# Shaping a minibinder for PHIKZ252

The binder covers a mostly helical surface of PHIKZ252, where leucine, valine and methionine side chains lie among charged and polar groups. It is a 63-residue minibinder with two helices joined by a loop. All structures and outcomes here are computed predictions, and none has been confirmed by experiment.

Target sequence: MKYVFSLIITMVAMSVNAQPVTVSSCYVLHSLAKNMVQFYTNGGEPLEMYAILQDELSIAIDKNQSDKALAINIALDNVDVIYQNLTDPALKLLAKSEGSDLGEMLTEKLSNGCFNIVGEELYDN

Starting binder: LKARQKKVVLDLLQYLLDLYAYQVKYERGRKPEENLRKIKETQAKIAAARAEADEFVAILKAL

Structure prediction before any mutation:
């Protein structure tokens, strides 16, 4: 327990780099993406989302939930781009006019992207 | 028309997410030559998809 946890703590700046993307991480990411979309739709902003996800990351790391921690790091890397796409006037107009839910489309695109990279190490150096 | 609009939205969303992922990988030093090439390729795809999206927006605003 001691040396493994010590390596994980030492790797807080780098440690998620050693873990490949798993199916479990992608299911968590799908849920996170849905929550991010709902948060922004209800008037939330990226700075608030960063704070929420950073707190959740700290808890996941403390509980040694590496699959969840990886999913939260992916969500953190996408906080701004999800917001930018949801608030893009052209994307909103086009999705609305053809009867699509832009938030659902974003959620599916992010989660599908995650499933396509299962087995890859996103954060290696 | 609607099918073309949906495709443009789906393509643009995909390309914007791809661009961000390649930029993150590049900034973290992962395969810098490959990711820089993918950034440039994705930027070209975004430019083309954005131009098509702008055409649809102009049509919708004229109605």
């Amino acid at each position: 327990m001691k040396y493994v946890f010590s390596l994980i703590i030492t790797m807080v700046a780098m440690s998620v780099n050693a873990q490949p993307v798993t199916v479990s991480s992608c299911y968590v990411l799908h849920s996170l993406a849905k929550n991010m979309v709902q948060f922004y739709t209800n008037g939330g902003e990226p700075l608030e989302m960063y704070a929420i996800l950073q707190d959740e990351l700290s808890i996941a790391i403390d509980k040694n939930q590496s699959d969840k921690a990886l999913a939260i790091n992916i969500a953190l890397d996408n906080v701004d781009v999800i917001y930018q796409n949801l608030t893009d006037p052209a994307l909103k107009l086009l999705a609305k006019s053809e009867g699509s839910d832009l938030g659902e489309m974003l959620t599916e695109k992010l989660s599908n992207g995650c499933f396509n990279i299962v087995g890859e190490e996103l954060y290696d150096n | 028309l609607k099918a073309r609009q949906k495709k443009v939205v789906l393509d643009l969303l995909q390309y914007l997410l791809d661009l961000y992922a390649y930029q993150v990988k590049y900034e973290r030093g992962r395969k810098p030559e490959e990711n820089l090439r993918k950034i440039k390729e994705t930027q070209a795809k975004i430019a083309a998809a954005r131009a098509e999206a702008d055409e649809f927006v102009a049509i919708l605003k004229a109605l």

The binder's first helix lays V9, L10, L12, L13 and L17 along a strip that includes target V81, L91, L94, M105 and K109. Its second helix covers target A90, L93 and L94. Binder R28, R30 and R50 form salt bridges with target D77, D124 and D88, respectively.

Each mutant makes one swap in the running best and is compared with it. At the outset, the running best is the starting binder.

## Contacts along both helices

Problem: In which direction does R50→M push predicted binding?

Solution: Downward. In the binder's second helix, R50 forms a salt bridge with target D88. Methionine is also long and flexible but has no charge, so losing that pairing is a likely cause. The mutant cannot be placed reliably on the target, which leaves its contacts unknown.

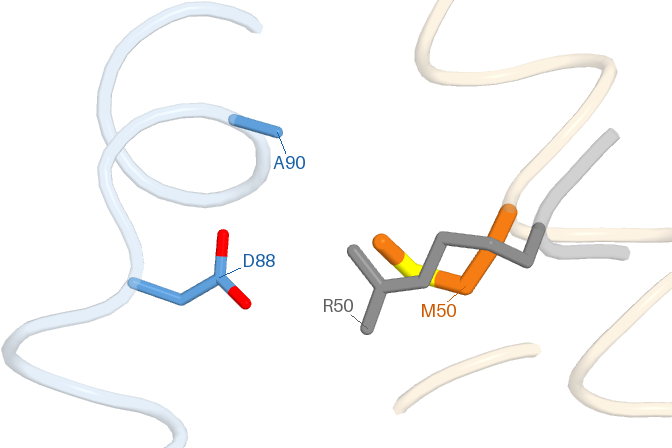
R50→M near target D88 and A90, with the old side chain in gray, the new one in orange and target residues in blue. Here and below, any dashes link polar atoms that lie close in one sampled model; the description keeps to bonds found in a majority of the models.

Problem: If you try V57→Q, what outcome for binding do you anticipate?

Solution: A predicted decline. Binder V57, in the second helix, rests against target A90, L93 and L94. The glutamine mutant yields no dependable bound structure, but a longer side chain ending in a polar amide plausibly suits this nonpolar patch less well.

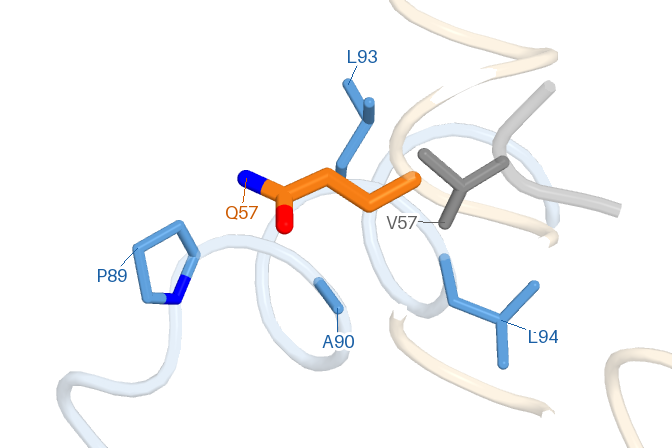
V57→Q with target P89, A90, L93 and L94.

Problem: Does L10→Y weaken predicted binding?

Solution: No, it looks unaffected, and the running best keeps L10. Both side chains reach from the first helix to target M105 and K109. Tyrosine adds a hydrogen bond to K109, while binder Y20 loses its bond to the backbone of target D77. The gain and loss may offset each other.

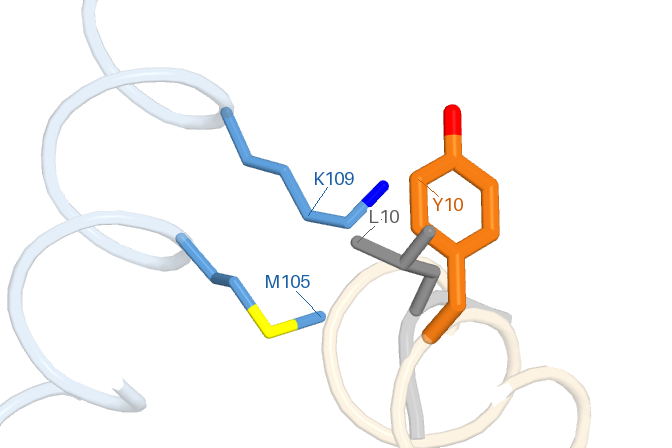
L10→Y beside target M105 and K109.

Problem: What is the verdict on L17→Y?

Solution: Unfavourable, with weaker predicted binding. Binder L17, in the first helix, touches target V81 and K109. The modelled complex with tyrosine is too uncertain to show why the aromatic ring does worse in this version of the binder.

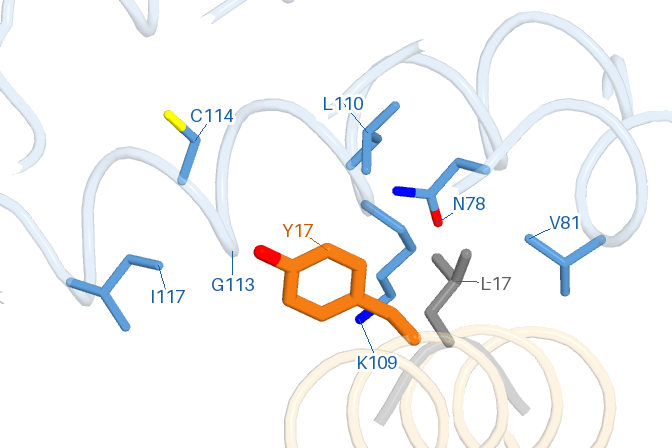
L17→Y among target residues including N78, V81, K109 and L110.

Problem: Would dropping A53→Y from the panel mean missing a better binder?

Solution: No, binding is predicted to decline. Binder A53, in the second helix, only grazes target L94. Tyrosine offers far more surface for contact, but it may need more room than the site has. The mutant gives no trustworthy pose against which to check that idea.

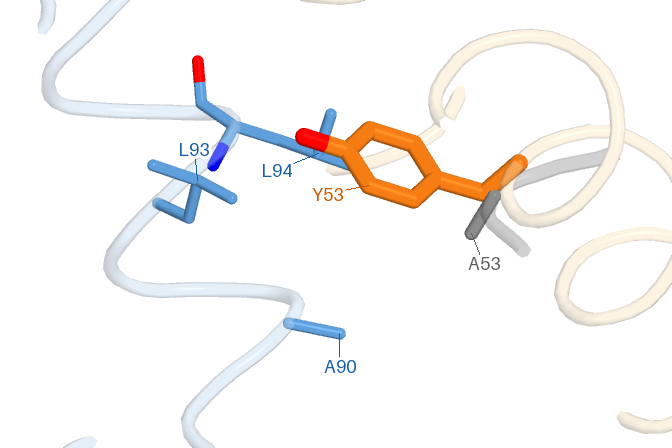
A53→Y laid onto the earlier design's pose, with target A90, L93 and L94.

Problem: Is predicted binding gained or reduced with A53→L?

Solution: Reduced. Leucine replaces the same light touch on target L94, and the binder's placement is again uncertain. Since both an aromatic and an aliphatic replacement do worse than alanine, the position probably needs a small residue.

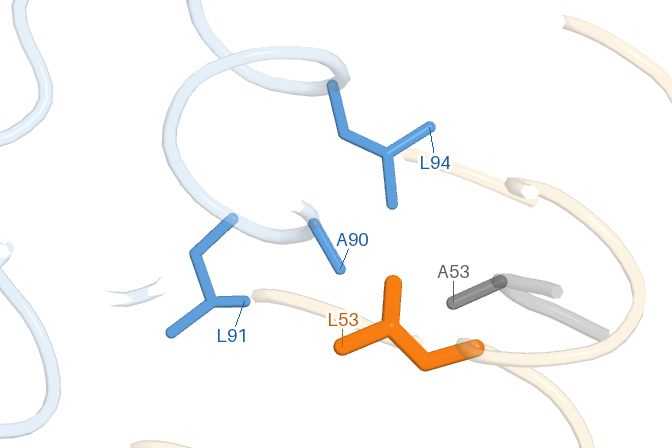
A53→L near target A90, L91 and L94.

Problem: Which way does L17→P move predicted binding?

Solution: Downward, so the starting binder remains the running best. Leucine's contacts with target V81 and K109 give way to a complex that cannot be modelled with confidence. Proline lacks the backbone amide hydrogen used in helical hydrogen bonding, so it may distort the first helix.

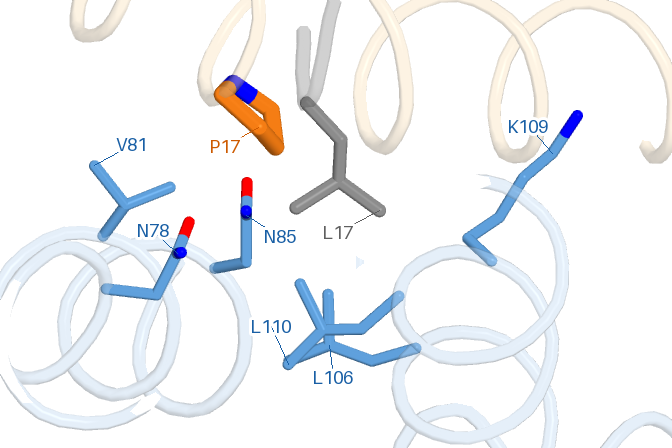
L17→P with target residues including V81, L106, K109 and L110.

## The loop and the second helix

Problem: What would you expect R30→I to do to binding?

Solution: The prediction is an improvement, and this mutant becomes the running best. In the binder's loop, R30 forms a salt bridge with target D124, whereas isoleucine lies against target Y123. Binder V24 and K25 also gain contact with that tyrosine. Packing around its ring may be worth more than the charge pair, which has to compete with water.

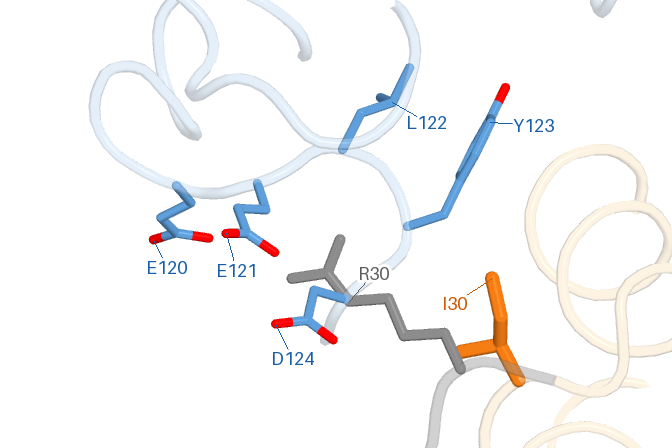
R30→I beside the target stretch from E120 to D124, including Y123.

Problem: Does R50→K weaken predicted binding?

Solution: Yes, by a large margin, so R50 stays. Lysine keeps the positive charge that pairs with target D88, yet the mutant has no reliable bound arrangement. Taken with the methionine result, this suggests that the salt bridge depends on arginine's reach or its flat guanidinium group, which can engage both oxygens of a carboxylate.

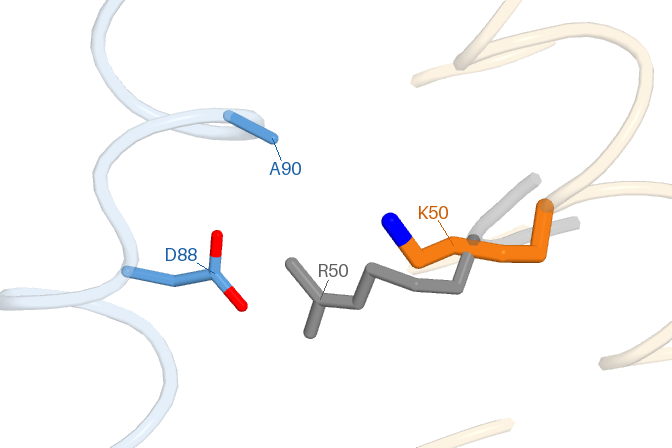
R50→K near target D88 and A90.

Problem: With I30 now in the binder, what is the verdict on V57→Q?

Solution: Unfavourable, with far weaker predicted binding. Valine's fit against target A90, L93 and L94 again gives way to an uncertain complex. A loss in both backgrounds supports the inference that this patch prefers a compact, nonpolar partner.

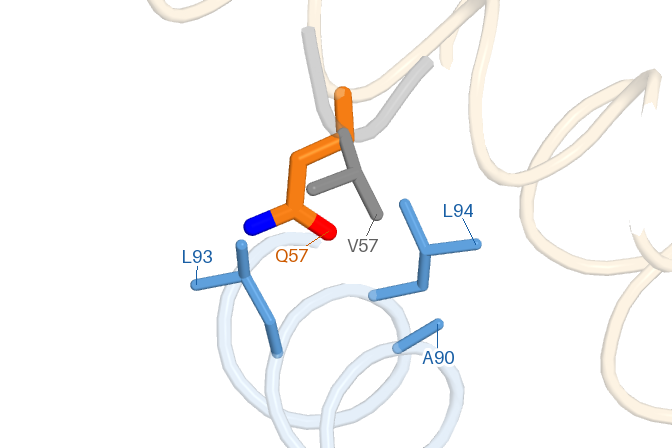
V57→Q laid onto the earlier design's pose, with target A90, L93 and L94.

## The middle of the first helix and the end of the second

Problem: Would leaving out Y20→K mean missing a better binder?

Solution: Yes, it is predicted to bind better and becomes the running best. Before the swap, Y20 in the binder's first helix touches target D80 and V81 and hydrogen-bonds to target Q84. Lysine keeps only the V81 contact. Its positive charge may suit the nearby acidic target residues D77 and D80, but no salt bridge appears, and the contacts alone do not explain the gain.

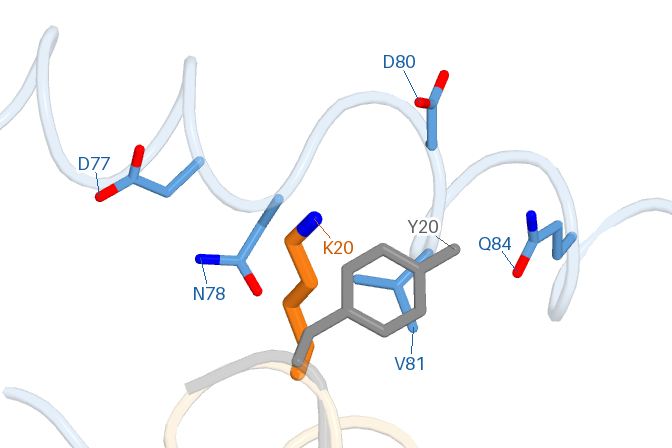
Y20→K with target D77, N78, D80, V81 and Q84.

Problem: Is modelled binding gained or reduced with L60→V?

Solution: Gained, and the swap is carried forward. Near the end of the binder's second helix, valine touches target L93 and S97 just as leucine does, and binder K61 now reaches L93 too. The shorter side chain may let this end of the helix settle more comfortably on the target.

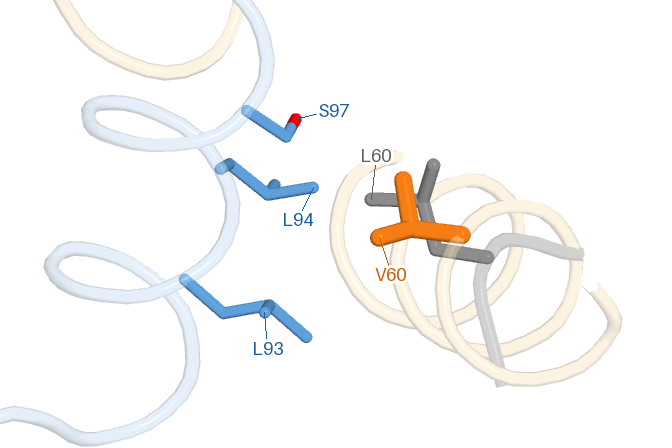
L60→V beside target L93, L94 and S97.

Problem: In which direction does L16→Q push predicted binding?

Solution: Upward, and Q16 joins the running best. Both side chains extend from the first helix to target N85. Glutamine's amide may be a better neighbour for a polar asparagine than leucine is, although no new hydrogen bond appears. Binder L17 also loses contact with target L106, so the contacts offer no clear explanation.

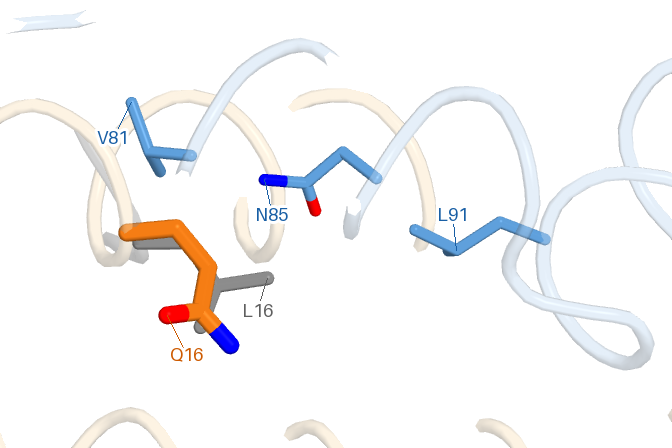
L16→Q with target V81, N85 and L91.

Problem: If you make the F56→L swap, what outcome do you anticipate?

Solution: An improvement in predicted binding, and the running best takes up L56. Leucine preserves this second-helix contact with target L94, which suggests that an aromatic ring is unnecessary. Elsewhere, binder K25 gains a hydrogen bond to target N125, and binder V60 loses touch with target S97. A small shift in how the binder sits may contribute to the gain.

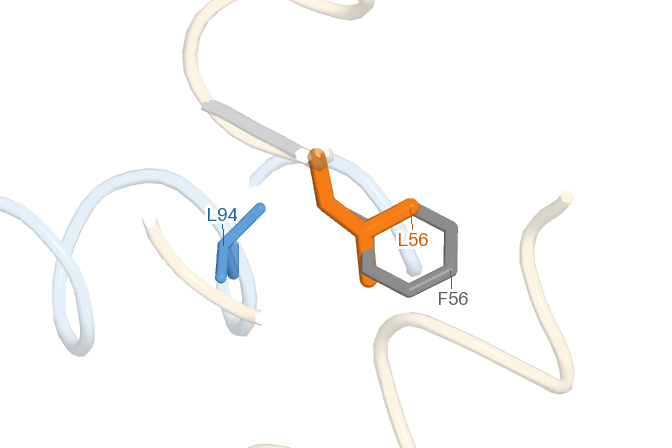
F56→L beside target L94.

## The hydrophobic face and its polar borders

Problem: Does L13→I weaken predicted binding?

Solution: No, it looks about the same, and L13 is retained. From the first helix, leucine touches target N85, L102, M105 and L106. Isoleucine keeps M105 and L106 and trades the others for K109, while binder V24 and R28 lose their contacts with target D77, including the salt bridge. The site appears to accept either hydrophobic shape.

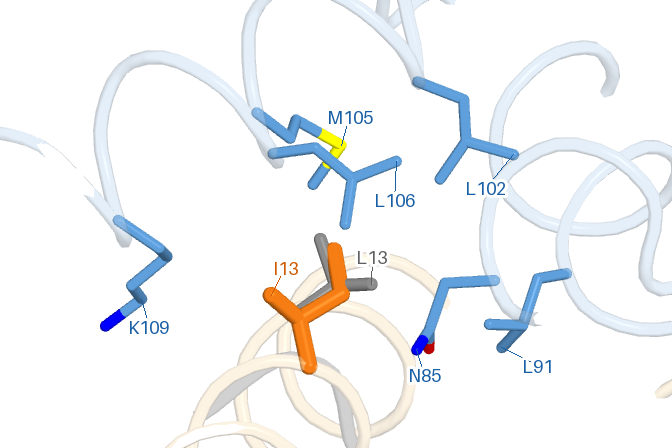
L13→I among target N85, L91, L102, M105, L106 and K109.

Problem: What is the verdict on Q14→D?

Solution: Neutral. Predicted binding is essentially unchanged, so Q14 stays. This first-helix glutamine lies against target K109 and hydrogen-bonds to it. Aspartate keeps the contact and forms a salt bridge, but the cost of drawing water away from charged groups may cancel the added attraction.

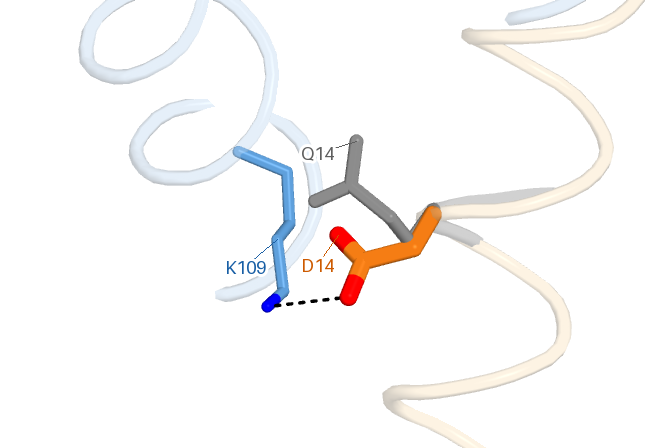
Q14→D beside target K109.

Problem: Would a panel without Q5→L miss a better binder?

Solution: No, it is predicted to bind about the same and is not carried forward. Early in the first helix, binder Q5 touches target L94 and E98 and hydrogen-bonds to S97 and the backbone of L94. Leucine gives up those bonds and rests on S97 and E98, while binder V60 regains contact with S97. The new packing may make up for the lost polar interactions.

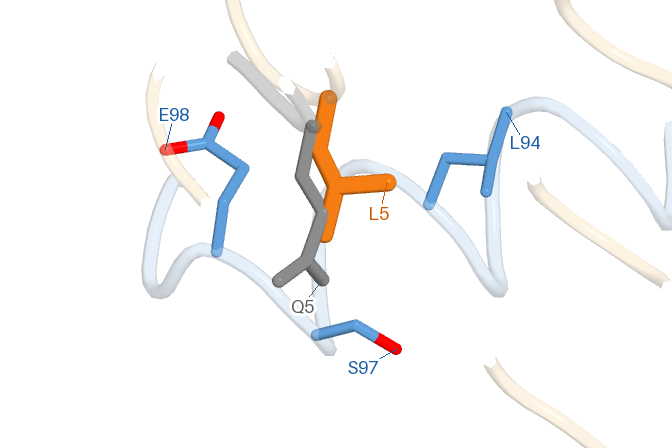
Q5→L with target L94, S97 and E98.

Problem: Is predicted binding gained or reduced with V57→N?

Solution: Reduced, so V57 remains. Like valine, asparagine touches target L93 and L94, but it replaces the packing against target A90 with a hydrogen bond to that residue's backbone. Binder Q5 loses its bond to the L94 backbone, and binder V60 loses contact with L93. As with glutamine, a polar amide seems a poor match for this patch, even when it finds a bonding partner.

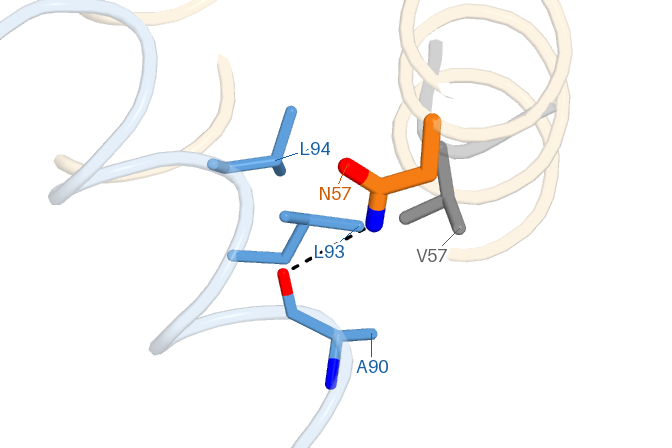
V57→N with target A90, L93 and L94.

Problem: In the current running best, which way does L17→Y push predicted binding?

Solution: Neither way to any real extent, and L17 is kept. Leucine touches target V81, K109 and L110. Tyrosine keeps these, adds target N78, I82 and L106, and hydrogen-bonds to the L106 backbone. Those gains may be offset as binder K25 loses its hydrogen bond to target N125 and binder R28 its salt bridge with target D77. The same swap does worse in the starting binder, so its effect appears to depend on the surrounding sequence.

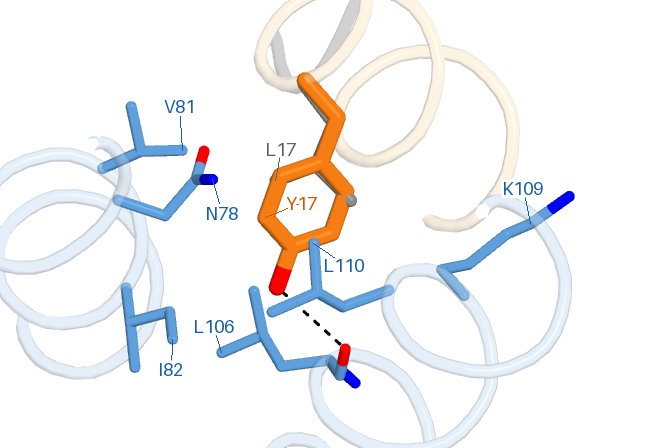
L17→Y among target N78, V81, I82, L106, K109 and L110.

## The whole interface

The best design overall combines R30→I, Y20→K, L60→V, L16→Q and F56→L. Its predicted binding is far better than that of the starting binder, and its interface is modelled with confidence.

Final binder: LKARQKKVVLDLLQYQLDLKAYQVKYERGIKPEENLRKIKETQAKIAAARAEADELVAIVKAL

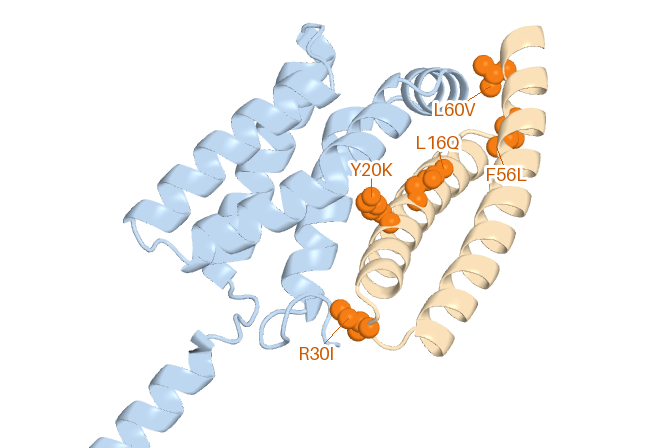
The final complex, with the target in pale blue, the binder in pale orange and the side chains that differ from the start as orange spheres.

The predictions favour a hydrophobic face on the binder's first helix, with V9, L10, L12, L13 and L17 covering the strip that includes target V81, L91, L94, M105 and L106. Isoleucine at 13 and tyrosine at 10 are tolerated without benefit. Beside this face, polar Q16 and K20 are preferred to leucine and tyrosine. Binder Q5 and Q14 supply hydrogen bonds, though leucine and aspartate, respectively, do about as well.

Around the binder's loop, the predictions favour nonpolar I30 against target Y123, joined there by binder V24, K25 and R28. On the second helix, they favour arginine at 50 to pair with target D88, a small alanine at 53, and the aliphatic L56, V57 and V60 over target A90, L93 and L94.

The swaps to avoid, by these predictions, are methionine or even lysine at binder position 50, bulky residues at 53, polar amides at 57 and proline at 17. Tyrosine at 17 is neutral at best despite its wider contacts, so leucine remains the safer choice there.